Scientist: What surface of the target does the binder cover?

Colleague: Several strands and their neighboring helices on a putative quinol monooxygenase from Phenylobacterium sp. The binder is a nanobody. Every structure and binding outcome here is a prediction, with no affinity measurement behind it.

Scientist: The target sequence is: MAVIGLAVLLPSAEGRDAVMKALRDAVPKFHAEAGCELYALHESGDEIVIIEKFTDTASLDLHASGEALKAMRRAMKGLVEVKRSEVLNPLPIGGDAGVL

The starting nanobody, our current lead, is: QVQLVESGGGLVQAGGSLRLSCAASGSVSILYNAGWYRQAPGKQRELVAAILFGWYIKYADSVKGRFTLSRDNAKNTVYLQMNSLKPEDTAVYYCNVRSGGNYWGQGTQVTVSS

A model of the two together, with the target as the first chain:
Amino acid sequence: MAVIGLAVLLPSAEGRDAVMKALRDAVPKFHAEAGCELYALHESGDEIVIIEKFTDTASLDLHASGEALKAMRRAMKGLVEVKRSEVLNPLPIGGDAGVL
Amino acid sequence: QVQLVESGGGLVQAGGSLRLSCAASGSVSILYNAGWYRQAPGKQRELVAAILFGWYIKYADSVKGRFTLSRDNAKNTVYLQMNSLKPEDTAVYYCNVRSGGNYWGQGTQVTVSS
């Protein structure tokens, strides 16, 4: 069963450029990880909103323990607050248009 | 089926310490989102401390500097070290893990007497 993630990040004012660079460096690497079906960045005001999709829990674990995430953590540590992090259960309605 | 086992709660005097443990079954991974929430009588359940987004440790303002979250990934276990306990910390403490599902422990009572 697919795993959907939602993360809301708030960079510090002085750290925003470094956080954005860390994301630009990391996201293509996340896309290459087995079972990463979506990793998409969005802005909302000062916040960065990330919507993630992984094939299954094992694919999420691969991502969570992977070198690309570790590198991203090192690059943004102390420069960002994680405001929200969720794992979402799909409620599919309306076929393909109702799922990520 | 029991997927999270909490331990370490109890009665302690103000100023004392407790260490809570949450052992997750092998099918429930603590790697992405795992931590502790609490609910005092008459209050909503609130975050105490959690690992979020695979690495970020978040603490409630009321516990910063007194509580320390840690994990042992090999044992699939999350710990909460609670120091300098206050009567206001009295609550049922719940382990929460979000990994392909949303898992909650049964809760462990922490009571801090004045």

Numbering is sequential along each chain. Any binding penalty from Ser29→Ile in CDR1 with Ser99→Leu in CDR3?

Colleague: None predicted, and no real bonus, so the current lead stays. Position 29 loses its hydrogen bond to target Asp61, while Leu99 settles against target Val87. The two may offset each other.

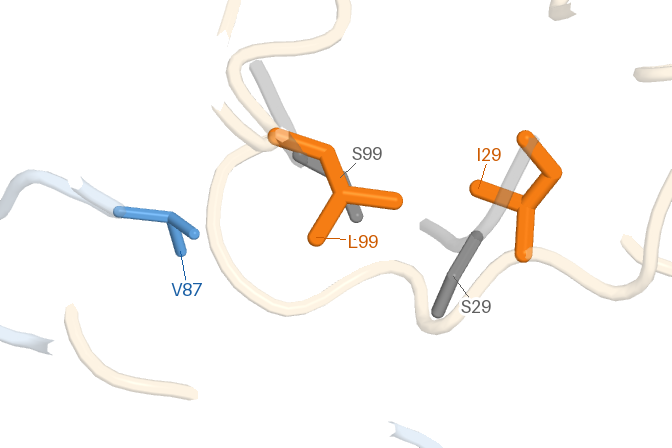
Ser99→Leu and Ser29→Ile near target Val87, with the old binder overlaid on the new pose; old side chains are gray, new ones orange and target residues blue. Here and below, any dashes link polar atoms that lie close in one sampled model; the text goes by what most predictions agree on, which may be fewer bonds.

Scientist: Is Leu31→Asp in CDR1 with Phe53→Leu in CDR2 a gain or a loss?

Colleague: A predicted loss. Leu31 rests against target Asp61, where aspartate brings like charges together. Leu53 also gives up the ring's contacts with target Leu9, Ile50 and Met72. Either change could be responsible.

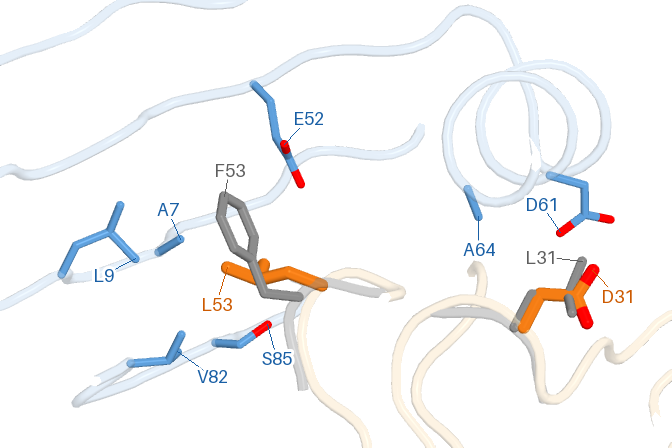
Phe53→Leu and Leu31→Asp, with target Ala7, Leu9, Asp61 and Val82.

Scientist: Is binding worse or better with Tyr32→Ile in CDR1 and Leu52→Ser in CDR2?

Colleague: Far worse, as modelled. Ile32 still meets target Leu60 and Val87 but cannot make tyrosine's hydrogen bond to target Glu52. Ser52 only grazes target Val82 and Ser85, which leucine covers.

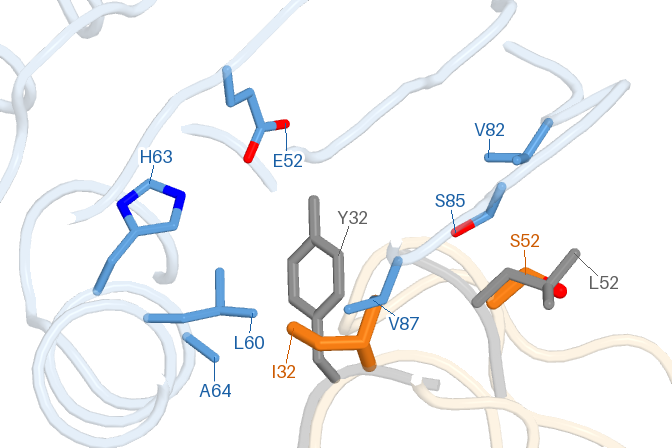
Tyr32→Ile and Leu52→Ser, with target Glu52, Leu60, Val82 and Ser85.

Scientist: How would you classify Tyr56→Arg in CDR2 with Gly100→Leu in CDR3?

Colleague: Expected binding is sharply decreased. In the current lead, Tyr56 lies against target Glu81 and Val82, and Gly100 skims target Val87 and Asn89. The variant has no reliable pose, so the cause is unclear.

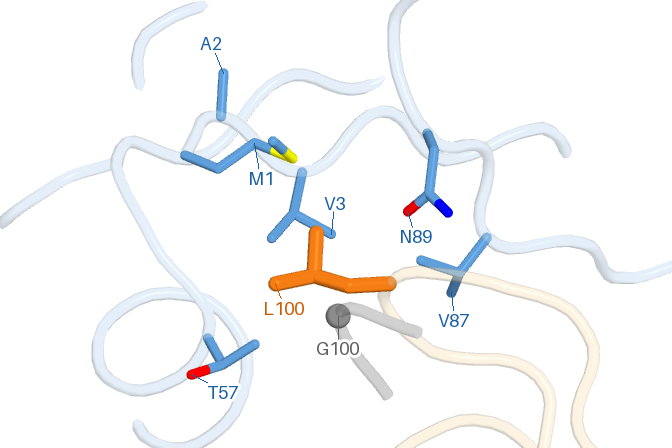
Gly100→Leu, with target Val3, Thr57, Val87 and Asn89.

Scientist: Does Leu52→Gly with Ser99→Asp carry a penalty?

Colleague: Yes, a large predicted one, and the binder's placement becomes uncertain. Glycine removes the side chain covering target Val82 and Ser85, while aspartate adds charge where Ser99 sits near target Asp61. Both could plausibly hurt.

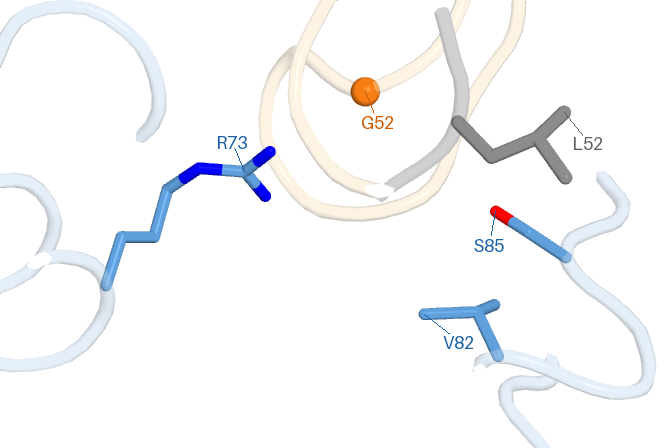
Leu52→Gly, with target Arg73, Val82 and Ser85.

Scientist: Gain or loss for Leu52→Tyr alone?

Colleague: Seemingly a wash in the prediction, so it isn't kept. Tyrosine retains the contacts with target Val82 and Ser85 and reaches target Arg84. Binder Lys58 gains a salt bridge to target Glu81, but binder Arg98 loses its hydrogen bond to the target's Ser85 backbone.

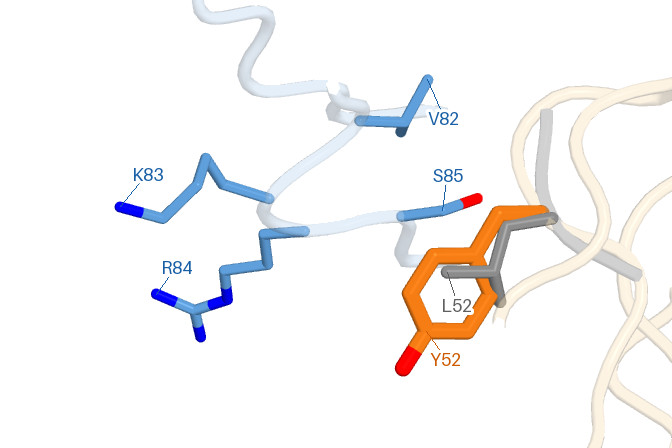
Leu52→Tyr, with target Val82, Arg84 and Ser85.

Scientist: Are Tyr56→Asn and Lys58→Gln together, both in CDR2, worse or better?

Colleague: Much worse, by prediction. Asn56 loses the ring's hold on target Glu81 and Val82, and Gln58 lacks lysine's hydrogen bond to the backbone of target Lys83. Binder Trp55 also slips off target Leu69, suggesting a looser loop.

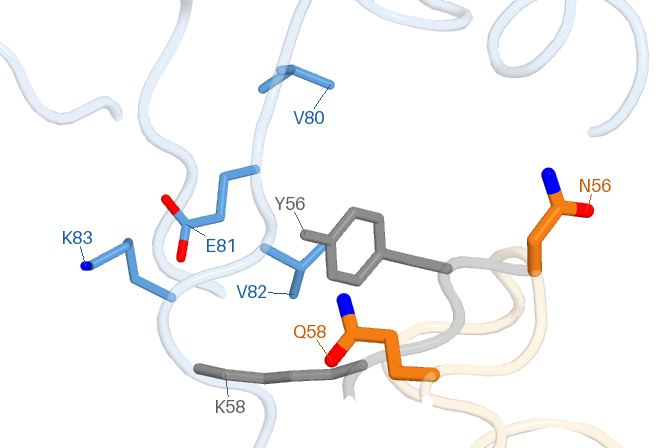
Tyr56→Asn and Lys58→Gln, with target Glu81, Val82 and Lys83.

Scientist: Classify Leu52→Ser with Lys58→Trp.

Colleague: Computed binding is greatly decreased. Serine again hardly reaches target Val82 and Ser85. Tryptophan forfeits the hydrogen bond to target Lys83 and, for all its size, finds no lasting partner.

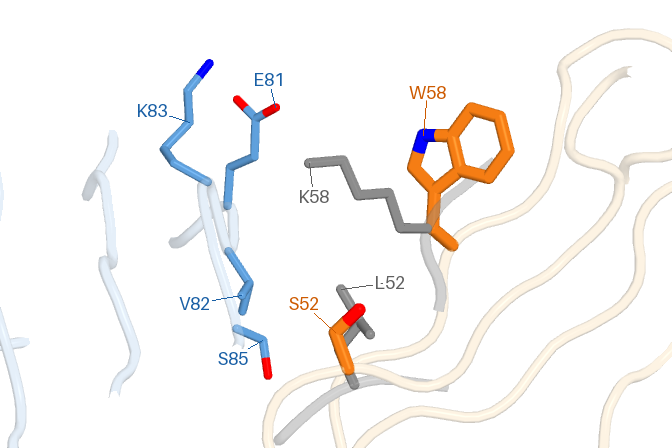
Leu52→Ser and Lys58→Trp, with target Val82, Lys83 and Ser85.

Scientist: Any penalty from Tyr56→Ile?

Colleague: Yes, a predicted penalty. Isoleucine keeps the contact with target Val82 but loses target Glu81. A broad ring apparently spans this stretch of strand better than a short branched chain does.

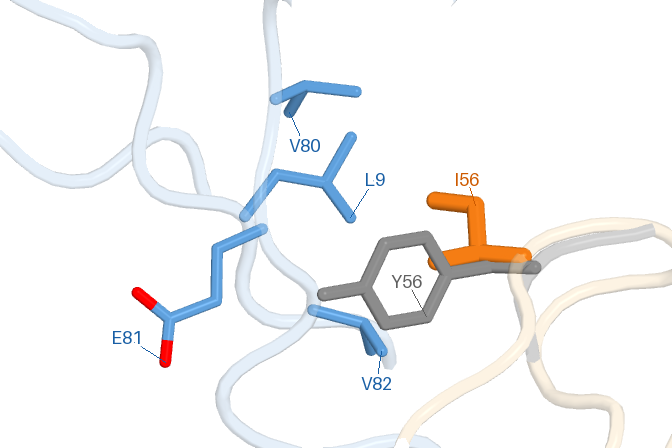
Tyr56→Ile, with target Val80, Glu81 and Val82.

Scientist: Do you read Phe53→Ser with Lys58→Asp as a gain or a loss?

Colleague: A predicted gain, and this becomes the current lead. Ser53 sheds the ring's hydrophobic contacts but keeps its backbone hydrogen bond to target Ser85 and adds another to that residue. Asp58 loses the bond to target Lys83 and has no stable partner. Meanwhile, binder Leu31 gains target Leu60, and binder Tyr32 nestles against target Gly5 and Glu52. The binder may seat better, though neither change can take the credit alone.

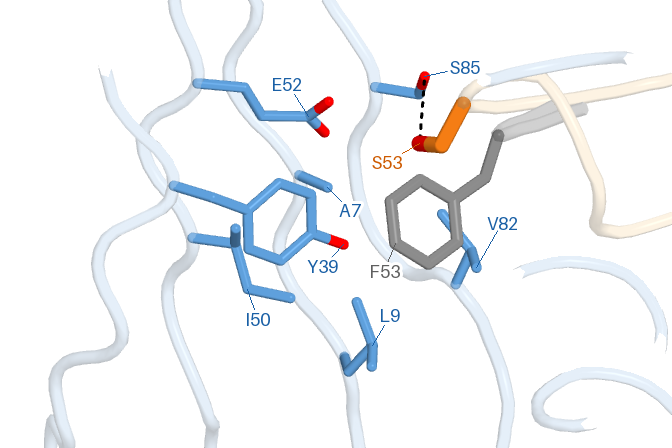
Phe53→Ser, with target Ala7, Leu9, Ile50 and Ser85.

Scientist: On that design, is binding worse or better with Gly100→Glu?

Colleague: Better, as modelled, so it joins Ser53 and Asp58 in the current lead. Glycine and glutamate make the same backbone hydrogen bond to target Asn89, so the contacts don't explain the improvement.

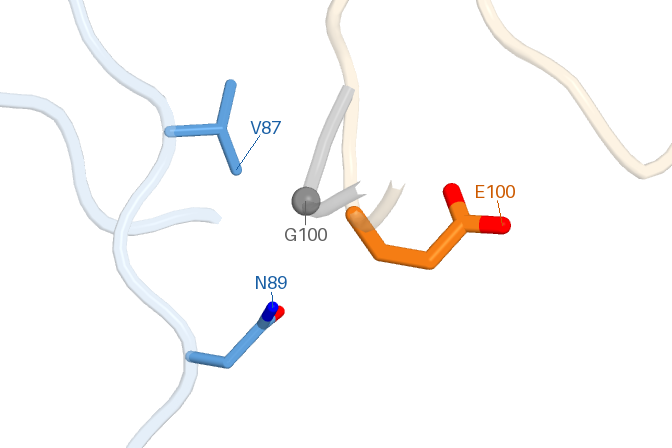
Gly100→Glu, with target Val87 and Asn89.

Scientist: Where do you classify Tyr56→Gly?

Colleague: Predicted binding is strongly decreased, with no trustworthy pose. Nothing remains of the ring that covers target Glu81 and Val82. That fits the isoleucine step, where losing part of this contact costs less.

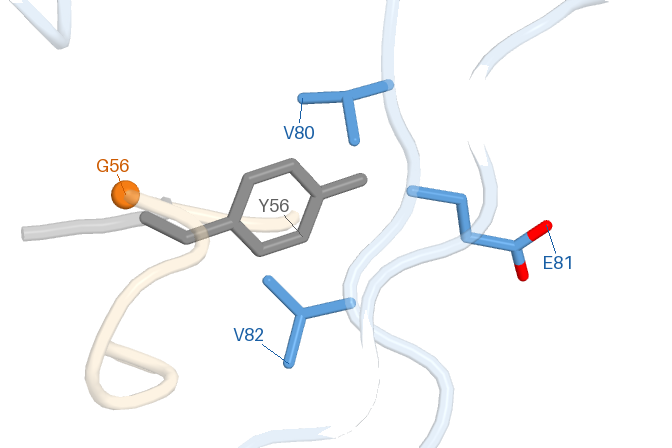
Tyr56→Gly overlaid on the earlier design's pose, with target Val80, Glu81 and Val82.

Scientist: Is there a penalty for Leu52→Val?

Colleague: A heavy one is predicted, and the docking is unresolved. Valine is hydrophobic too, but probably too short to cover target Val82 and Ser85. Reach seems to matter, since tyrosine is tolerated in the earlier step while every variant with a smaller residue here fares badly.

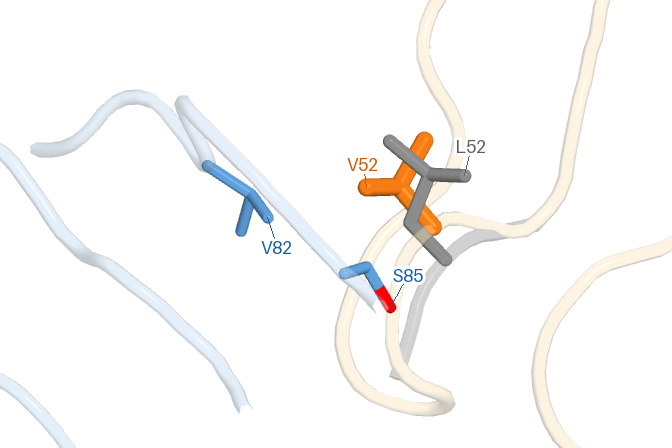
Leu52→Val overlaid on the earlier design's pose, with target Val82 and Ser85.

Scientist: Is Leu31→Lys a gain or a loss?

Colleague: A large computed loss, leaving no dependable pose. Leu31 lies along target Thr57, Leu60 and Asp61 on a helix. Lysine could in principle pair with that aspartate, but the patch appears to prefer nonpolar cover.

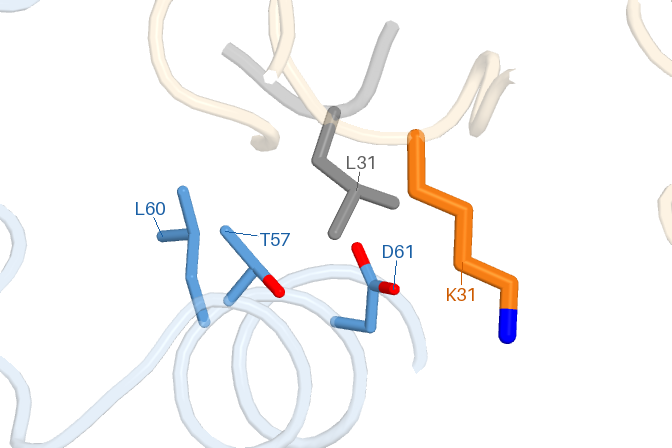
Leu31→Lys, with target Thr57, Leu60 and Asp61.

Scientist: Worse or better with Leu31→Gln and Leu52→Val?

Colleague: Predicted to be far worse, with the binding position in doubt. Both leucines go, one from the target's Leu60 helix and one from its Val82 strand. Val52 alone does comparable damage, so this says little about glutamine.

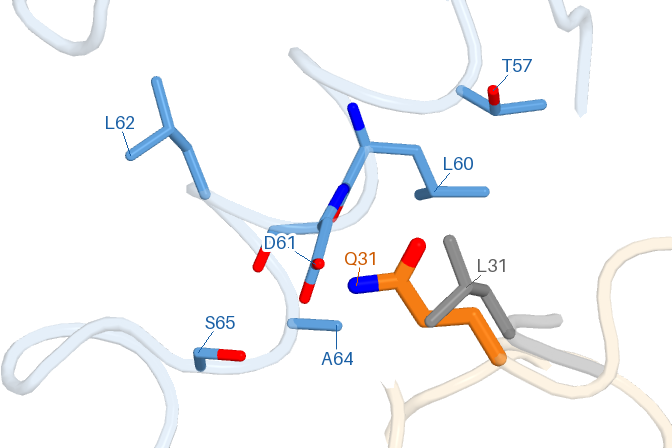
Leu31→Gln overlaid on the earlier design's pose, with target Thr57, Leu60 and Asp61.

Scientist: Classify Ile30→Val in CDR1 with Gly54→Tyr in CDR2.

Colleague: Modelled binding is decreased. Position 30 has no persistent contact either way. Gly54 just brushes target Ala64 and Leu69, whereas tyrosine presses against them and hydrogen-bonds to target Glu52 and His63. But binder Leu52 and Ser53 each lose an interaction with target Ser85, and framework Asn73 loses its bond to target Ser65. The ring may be pushing its neighbors out of place.

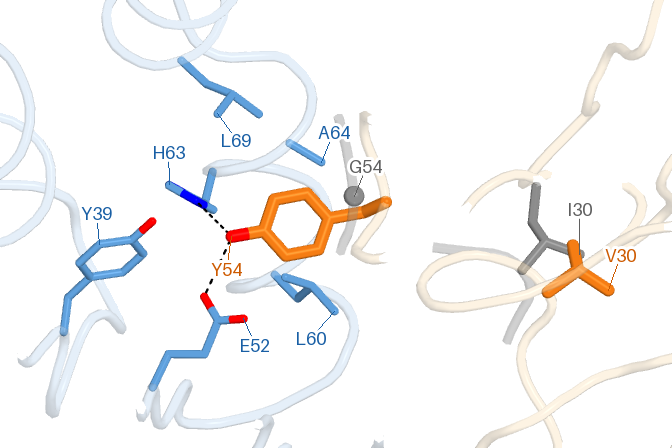
Gly54→Tyr and Ile30→Val, with target Glu52, His63, Ala64 and Leu69.

Scientist: Any penalty from Asn33→Thr in CDR1?

Colleague: Yes, a severe one in the prediction, and no settled pose emerges. Asn33 hydrogen-bonds to both the backbone and side chain of target Ser85. Threonine is polar too, but presumably lacks the amide's reach and geometry.

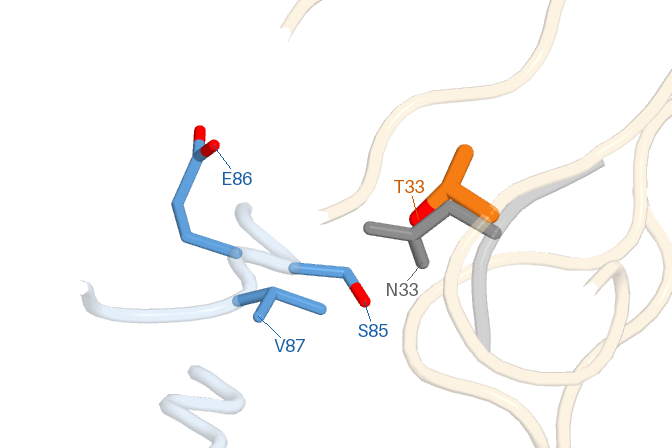
Asn33→Thr overlaid on the earlier design's pose, with target Ser85, Glu86 and Val87.

Scientist: And Asn33→Phe, gain or loss?

Colleague: A big predicted loss, also without a convincing pose. A phenyl ring cannot replace those hydrogen bonds to target Ser85. Taken with threonine, it suggests that the amide itself matters.

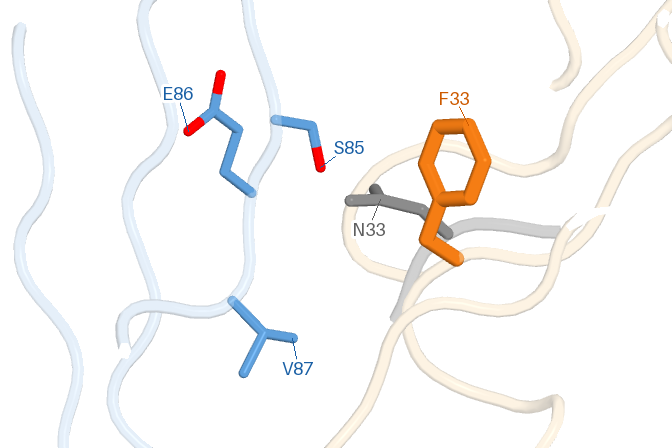
Asn33→Phe, with target Ser85, Glu86 and Val87.

Scientist: Is binding worse or better with Ile57→Trp in CDR2 and Ser99→Val?

Colleague: Expected to be much worse, and the complex cannot be placed reliably. Binder Ile57 leans on target Arg73, while Ser99 scarcely meets target Val87. Tryptophan may be too bulky, but the two changes can't be separated.

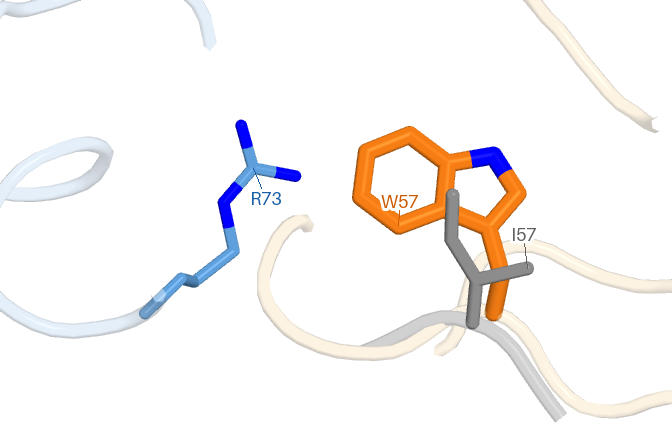
Ile57→Trp, with target Arg73.

Scientist: Which design comes out best overall?

Colleague: The one carrying Phe53→Ser, Lys58→Asp and Gly100→Glu. It is predicted to bind better than the start, with a confidently modelled interface.

Its sequence is: QVQLVESGGGLVQAGGSLRLSCAASGSVSILYNAGWYRQAPGKQRELVAAILSGWYIDYADSVKGRFTLSRDNAKNTVYLQMNSLKPEDTAVYYCNVRSEGNYWGQGTQVTVSS

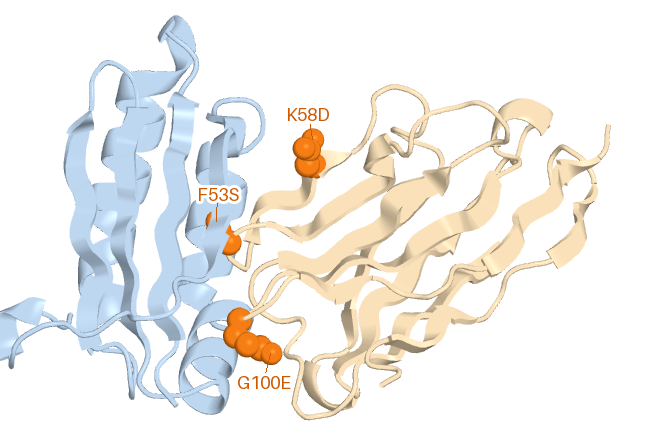
The final complex, with the target pale blue, the binder pale orange and side chains that differ from the start as orange spheres.

Scientist: So what does this target want from a binder?

Colleague: The predictions favor hydrogen bonds centered on target Ser85, from binder Asn33, Ser53 and Arg98, the last also forming a salt bridge with target Glu86. Around these they favor nonpolar cover: binder Leu31 on the Leu60 helix, a side chain with at least leucine's reach at binder position 52, and the Tyr56 ring across target Glu81 and Val82. Ser53 is favored together with Asp58, and Glu100 for reasons the contacts leave open.

The model also has binder Tyr32 bonding to target Glu52, and binder Trp55 filling a largely hydrophobic patch around target Leu69, Met72 and Met76, though no step tests either alone.

The predictions argue against shrinking binder positions 52 or 56, replacing the amide at 33, putting charge at 31 and, less certainly, adding bulk at 54 or 57. New contacts seem to offer little when they disturb those around target Ser85.